Reshaping a nanobody against glycine cleavage system H protein

The target is a bacterial glycine cleavage system H protein, with this sequence: MIKKGLLYAKSHEWLNVDGKTATVGISDHAQDNLGDVVFIELPQVGQTIKKGESFGAVESVKAASDMYLPISGKILEVNSALENTPELLNSDPYGSWIVKLEILDEKELDSLLKDSEYKEED

The binder is a nanobody of 122 residues, which starts out as: QVQLQESGGGSVQAGGSLKLSCAASGRIDSKYSIGWFRQAPGQDREFVATISGNGRTDYADSVKGRFTISRDNAKNTGYLQMNSLKPEDTAVYYCAAARGSSRRLPQHYDYWGQGTQVTVSS

Computed backbone of the complex, before any changes:
């Protein structure tokens, strides 16, 4: 399932822009590929991370994989509910935002895929 | 390819401290995550802490605030500083390593040490 109104990275992170800030999560395709999620590594609030760099990691029963930031940002907030209940990424990937960030370079948004361009492919 | 050897175990009174070391015979660089696990008699191997190649850490709830994982890539060595030790911390402690992100599940670690005994007396 592809949620409308989001921007996507080819690595299957979604971005929801709200003014000067955005929220980031993983797509339904990403959680399906991972299988049952047992752990998430979250970044520190206040950390600045560049587009394409790892901002955390997700571990499932099958695999451990990094998550990559779709645009450069300063981490404003992390979703601490995922520390105790990481399986929310499986049951509600589009409701389970992982980080909220301050957008550092709005031009980077132009490189992301619209929902109509995003493919659930690897 | 990589051989791991723990050291620094021993006996200590409750409330005491120990520092474990994990020396690698092969190169452990920023592409490797290091983990510490422990096993008490009659129990399954339990996750303690993990550190990614770029220094991001995570801990089991039972040790948060008391244990600190660190690494020195120049010396090919990982460390586990254990403070405020309790009798329930008594176990054989194992160092583990894998390429890629930090992770909690032992099946995702490729290299294992032989273990070092930690005994905490009440």
């Amino acid at each position: 399932m592809i949620k409308k109104g989001l921007l996507y990275a080819k690595s299957h992170e979604w971005l929801n822009v709200d003014g000067k800030t955005a929220t980031v999560g993983i797509s339904d395709h990403a959680q399906d590929n991972l299988g049952d999620v047992v752990f998430i590594e979250l970044p520190q609030v206040g950390q600045t991370i560049k587009k394409g760099e790892s901002f955390g990691a997700v571990e499932s029963v099958k695999a451990a994989s990094d998550m990559y930031l779709p645009i450069s940002g300063k981490i404003l907030e992390v979703n601490s509910a995922l520390e105790n209940t990481p399986e929310l990424l499986n049951s509600d990937p589009y409701g389970s935002w992982i980080v909220k960030l301050e957008i550092l370079d709005e031009k980077e948004l132009d490189s992301l895929l619209k929902d109509s361009e995003y493919k659930e492919e690897d | 390819q990589v051989q791991l050897q723990e050291s620094g175990g021993g006996s200590v009174q409750a409330g005491g401290s120990l520092k474990l070391s994990c020396a690698a015979s092969g190169r452990i660089d920023s592409k490797y995550s290091i983990g510490w696990f422990r096993q008490a008699p009659g129990q399954d191997r339990e996750f303690v802490a993990t550190i990614s190649g770029n220094g991001r850490t995570d801990y089991a709830d039972s040790v948060k605030g008391r244990f600190t994982i660190s690494r020195d890539n120049a010396k090919n060595t990982g460390y586990l500083q254990m403070n405020s030790l309790k009798p329930e911390d008594t176990a054989v402690y194992y160092c583990a390593a894998a390429r890629g992100s930090s992770r909690r599940l032992p099946q995702h670690y490729d290299y294992w040490g032989q273990g070092t005994q930690v005994t905490v007396s009440s």

The site of interest on the target is made of the strand residues V38, F39, E41, A57, E59, S60, A63, A64 and D66, together with V61 and K62 in a loop. It mixes acidic side chains with hydrophobic ones. All structures and binding outcomes here are computational predictions, and none has been measured.

Each variant is built on the best design so far, called the reference, and compared with it. The first reference is the starting nanobody, which the model cannot place on the target with confidence. Nanobody residues are numbered sequentially along the chain. All changes are to the nanobody, in its binding loops CDR2 and CDR3.

What does L105A do? The leucine sits in CDR3 and, without a reliable pose, has no known partner on the target. The calculation disfavors the change. The alanine variant cannot be placed either, so there are no contacts to explain the result, and the starting design remains the reference.

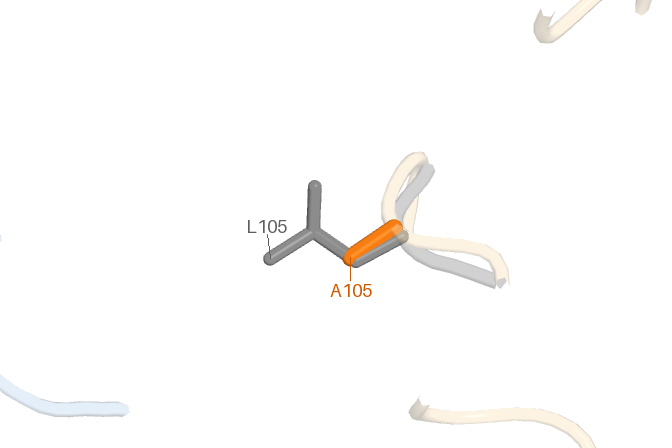
L105A, with the old binder laid onto the new pose and no target residue near enough to draw; close-ups show the old side chain in gray, the new one in orange and target residues in blue. The close-ups each come from a single predicted structure, whose polar contacts are dashed; a bond that most other predictions lack is treated as absent in the text.

How about R103I, two positions earlier? This replaces a positively charged CDR3 residue, also without assigned contacts, with a branched hydrophobic one. It is expected to hurt. The pose stays uncertain, and although losing a positive charge could matter against an acidic target, that is only a guess.

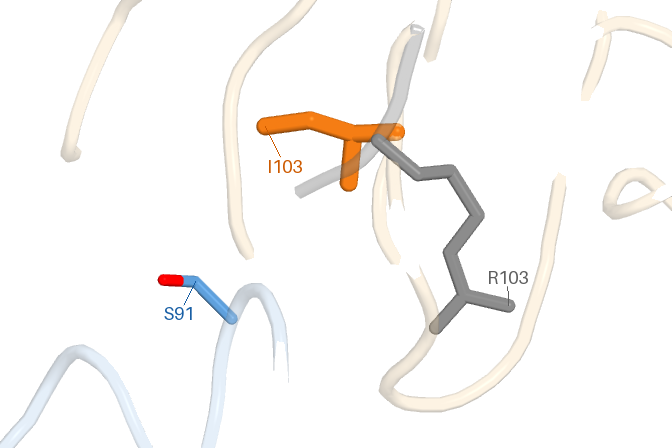
R103I, with the old binder laid onto the new pose, beside the target's S91.

What if position 105 grows, with L105F? An aromatic ring takes the place of the same unplaced leucine. By the model, this variant is less likely to bind, and it has no dependable pose. Neither the smaller nor the larger hydrophobic side chain improves on leucine in this background.

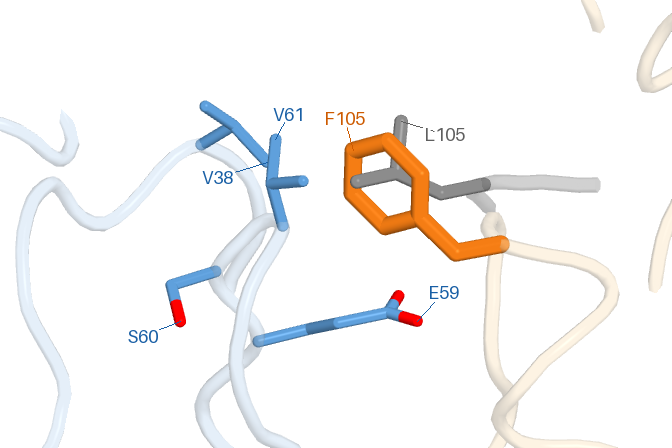
L105F with the target's V38, E59, S60 and V61.

How do S101M and L105R fare together? One lengthens a small CDR3 serine and the other puts a charge in place of the leucine, neither of which has established contacts. The pair is disfavored. The binding mode is still unresolved, the two effects cannot be separated, and the reference stays as it is.

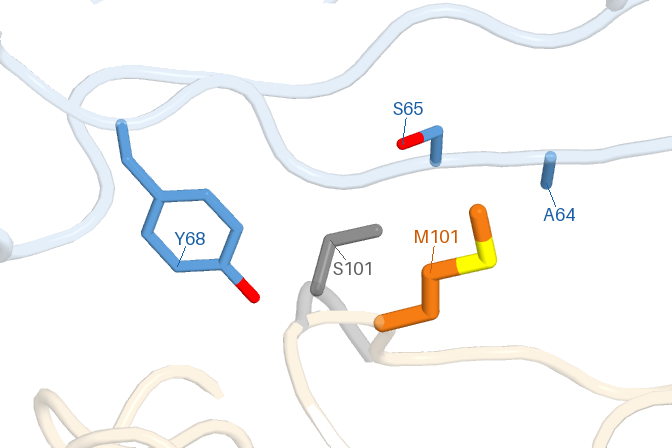
S101M, with the old binder laid onto the new pose, near the target's A64, S65 and Y68.

What happens with D58N in CDR2? The aspartate, whose contacts are likewise unknown, becomes an amide of almost the same shape. This change is expected to help, and the variant becomes the reference. The model now settles on a pose, with N58 resting against the target's F39. A plausible reason is that a neutral side chain is easier to bury beside an aromatic ring, and is not repelled by the acidic residues of the site.

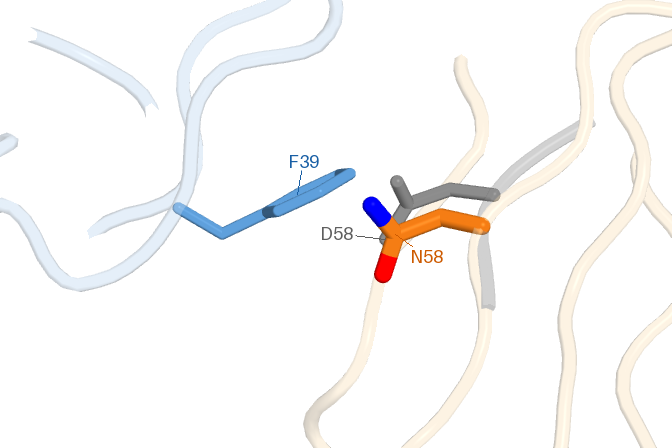
D58N with the target's F39.

With a pose to read, what does H108S do? In the reference, this CDR3 histidine makes a hydrogen bond to the target's E59 and lies against E59 and A63. The calculation strongly disfavors serine, and the pose becomes unreliable again. Serine can form hydrogen bonds, but it is probably too short to reach the same partner or cover the same surface.

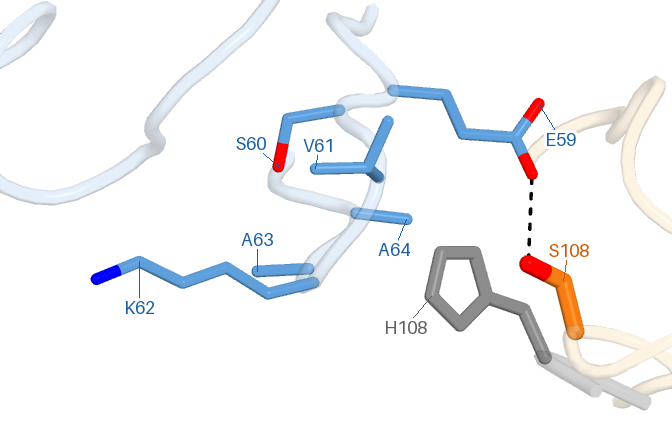
H108S with the target's E59, S60, V61, K62, A63 and A64.

And H108K? Lysine offers length and a positive charge where the histidine meets the target's E59 and A63. This variant is much less likely to bind, by the model, and it cannot be placed with confidence. An opposite charge near E59 is apparently not enough. The position may need the compact shape of the histidine ring and its fixed hydrogen-bonding directions.

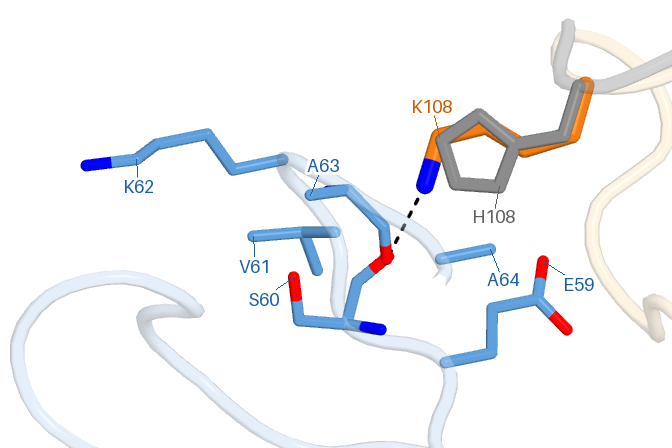
H108K with the target's residues E59 through A64.

What comes of S102L? The CDR3 serine hydrogen-bonds to the target's E41, which a leucine side chain cannot do. The change is favored by the calculation and is carried forward. L102 lies against E41 instead. Elsewhere, the nanobody's H108 gains contact with the target's K62 and a hydrogen bond to its backbone, while the nanobody's R103 loses touch with E59. Glutamate has a nonpolar stem beneath its charged tip, and covering it may be worth more than an exposed hydrogen bond. The shift in the rest of the loop may also contribute.

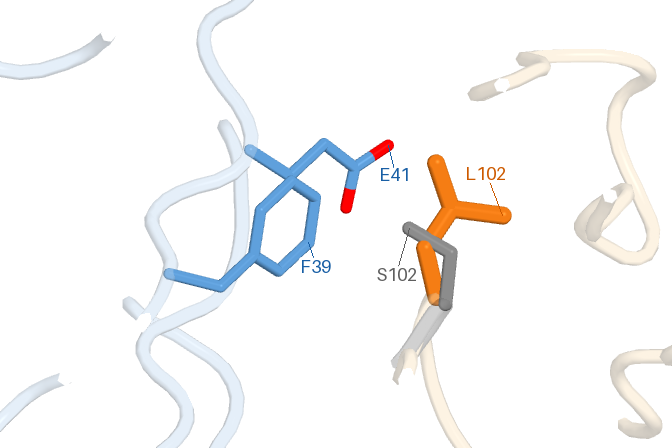
S102L with the target's F39 and E41.

What about a ring there, with L102F? The leucine it replaces touches the target's E41. Phenylalanine is expected to hurt, so leucine stays. F102 reaches both F39 and E41, but the nanobody's H108 loses its contact with K62 and its hydrogen bonds to the backbone of K62 and A63. The larger ring seems to gain local contact at the price of unseating another part of the loop.

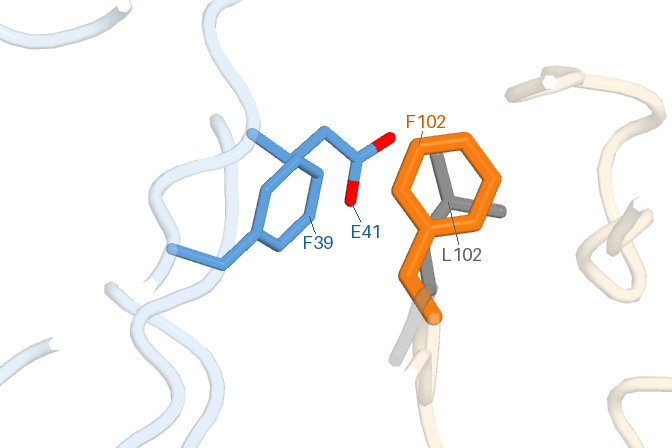
L102F with the target's F39 and E41.

How does H108F compare with the reference? The histidine now lies against the target's E59, K62 and A63, with hydrogen bonds to E59 and to the backbone of the other two. Phenylalanine is heavily disfavored, and no reliable pose survives. It keeps a flat ring but lacks the nitrogens that make hydrogen bonds. Taken with serine and lysine, this suggests that position 108 needs shape and polarity together.

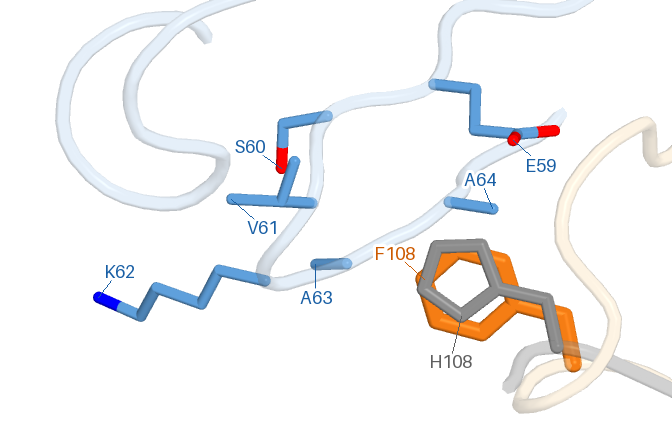
H108F with the target's stretch from E59 to A64.

What is the effect of L102P? The leucine resting on the target's E41 gives way to a residue whose side chain closes onto its own backbone. By the model, binding becomes far less likely, and the pose is no longer trustworthy. Proline restricts the backbone and removes its NH group, so it may keep CDR3 from taking the shape that fits the site.

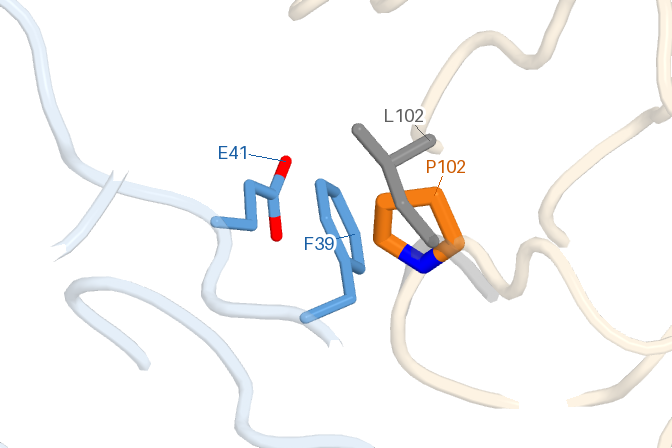
L102P with the target's F39 and E41.

What do R103H and R104K do as a pair? In CDR3, R103 touches the target's A64, while R104 lies against F39 and hydrogen-bonds through its backbone to E59. The combination is expected to hurt badly, and the model loses its confident placement. Histidine is shorter than arginine, and lysine keeps the charge but lacks the flat guanidinium group that can sit well on an aromatic ring. Either change, or both, could be responsible.

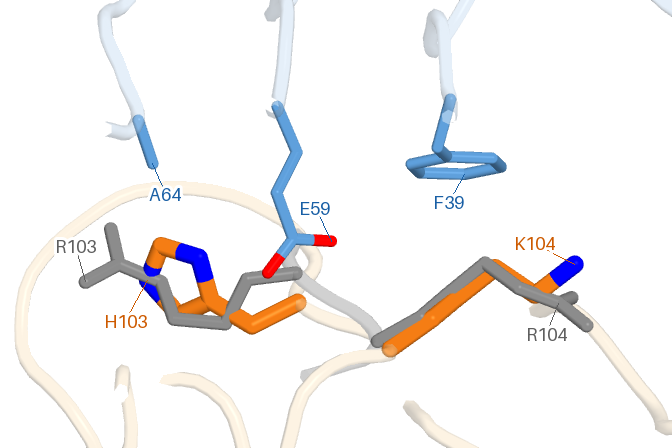
R103H and R104K with the target's F39, E59 and A64.

How does S101L turn out? This serine hydrogen-bonds to the target's D66 through both its side chain and its backbone. The calculation comes out strongly against leucine, which leaves the nanobody without a dependable pose. The hydroxyl is gone, and a bulky side chain may also crowd a spot where the loop's backbone comes close to the target.

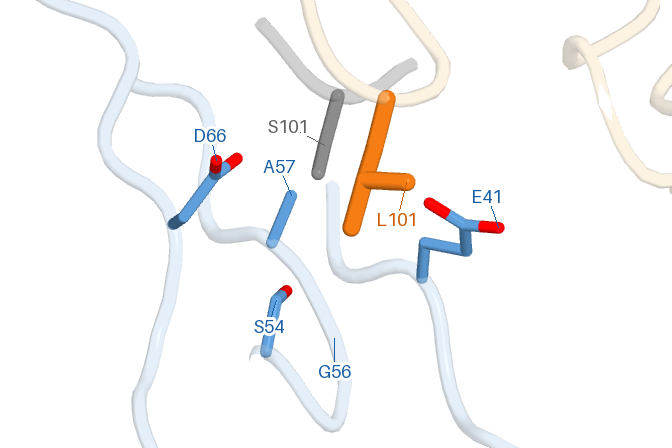
S101L with the target's E41, S54, G56, A57 and D66.

What about R99E together with L102I? R99, near the start of CDR3, has no lasting contact with the target, and L102 touches E41. The pair is favored, and both changes enter the reference. E99 also stays clear of the target, while I102 contacts F39 as well as E41. Isoleucine may fill this spot without the disturbance seen with phenylalanine, but the charge reversal at 99 could act indirectly through the loop, so neither can be given the credit alone.

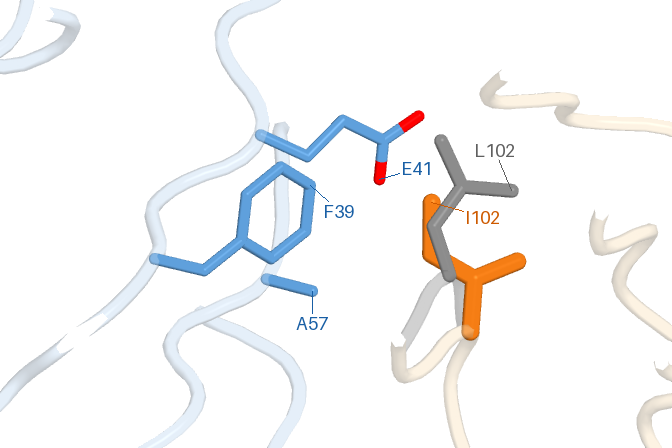
L102I with the target's F39, E41 and A57.

And if I102M is combined with Y109L? The isoleucine lies on the target's F39 and E41, and Y109, further along CDR3, makes no steady contact. This variant is less likely to bind, by the model, and is set aside. M102 keeps both partners and adds a backbone hydrogen bond to E41, while L109 stays off the target. The nanobody's L105 gains contact with V38, and its H108 loses contact with K62. These contacts do not readily explain the result. Methionine's flexibility or the loss of tyrosine's support for the loop might be involved.

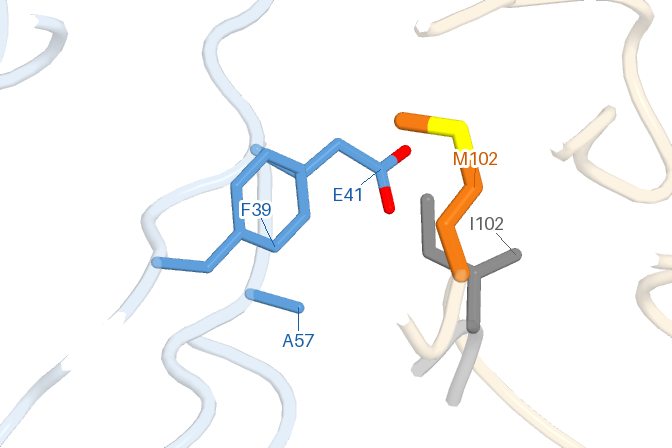
I102M with the target's F39, E41 and A57.

What does S101G do? In the current reference the serine simply rests against the target's D66, and glycine removes its side chain altogether. The change is expected to help and is kept. G101 makes a backbone hydrogen bond to D66, and the nanobody's H108 trades contact with K62 for contact with A64. Given the leucine result, the likely lesson is that this position has little room, and that a close backbone approach matters more than the hydroxyl.

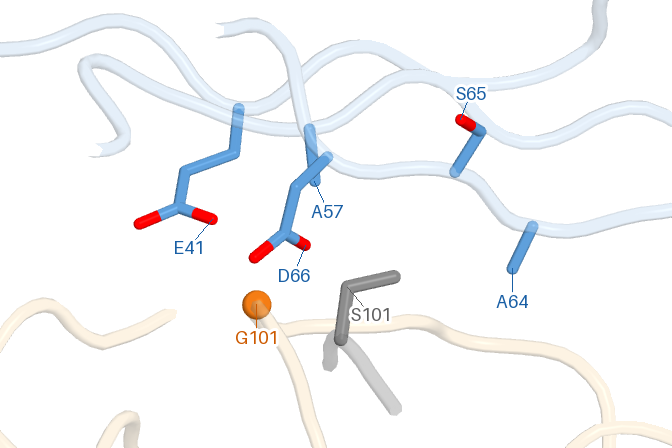
S101G with the target's E41, A57, A64, S65 and D66.

How do N54K and R104Y fare together? N54 in CDR2 has no persistent partner, whereas R104 lies on the target's F39 and makes a backbone hydrogen bond to E59. The pair is strongly disfavored, with no reliable pose. Both variants that replace R104 lose the pose, which points toward that arginine, but each carries a second change, so the case is not settled.

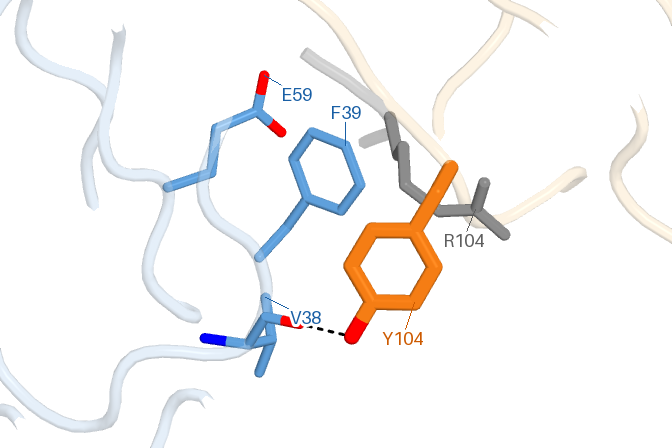
R104Y with the target's V38, F39 and E59.

What happens with R56S? This CDR2 arginine lies against the target's E41 and forms a salt bridge with it. By the model, the serine variant is more likely to bind, and it becomes the reference. S56 still touches E41 and makes a hydrogen bond to it. A short polar side chain may satisfy the glutamate with less crowding and less loss of flexibility than a long arginine, so a salt bridge is not automatically the better contact.

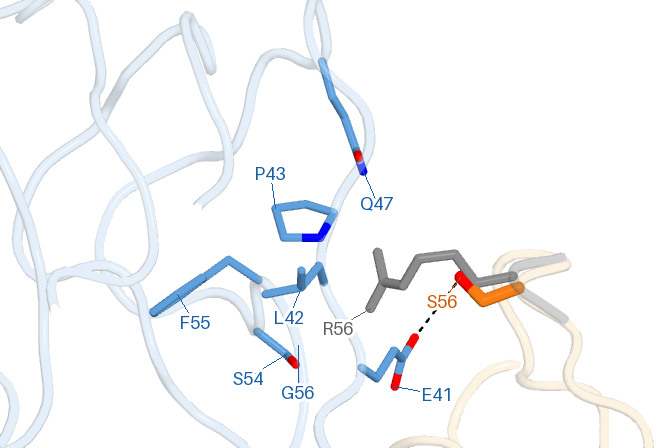
R56S with the target's E41, L42, P43, Q47, S54, F55 and G56.

That variant is the best design overall. It carries R56S, D58N, R99E, S101G and S102I, the last reached by way of leucine. The calculation favors it by a wide margin over the start and gives it a confident interface. Its sequence is: QVQLQESGGGSVQAGGSLKLSCAASGRIDSKYSIGWFRQAPGQDREFVATISGNGSTNYADSVKGRFTISRDNAKNTGYLQMNSLKPEDTAVYYCAAAEGGIRRLPQHYDYWGQGTQVTVSS

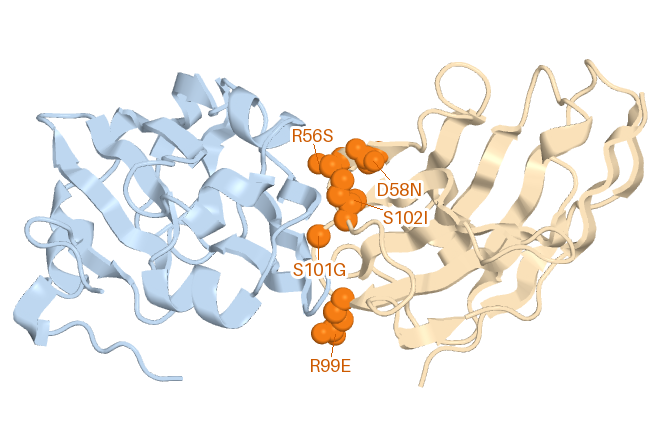
The final complex, with the target in pale blue, the nanobody in pale orange and the side chains that differ from the start as orange spheres.

So what does this target want? Around its F39 and E41, the predictions favor small, neutral polar residues in CDR2, with the nanobody's S56 hydrogen-bonding to E41 and N58 lying on F39. They also favor a medium-sized, branched hydrophobic residue at 102, which as isoleucine covers both target residues and hydrogen-bonds to E41 through its backbone. Opposite the target's D66, they favor glycine at 101, whose backbone makes the hydrogen bond.

Along the target's stretch from E59 to A64, the predictions favor keeping the original CDR3 residues. H108 has the clearest support, with hydrogen bonds to E59 and the backbone of V61 and A63, and contact with E59, A63 and A64. Q107 also bonds to the V61 backbone, though it is never varied. R103 lies on E59 and A64, R104 lies on F39, and both R104 and L105 reach E59 with backbone hydrogen bonds. The evidence for those three side chains is less direct, coming from paired changes or uncertain poses.

The calculation argues against negative charge at 58, bulk at 101, proline or a large ring at 102, and serine, lysine or phenylalanine at 108. Although the site is acidic, what the predictions favor is close fit and well-placed hydrogen bonds, many involving backbone, more than added positive charge.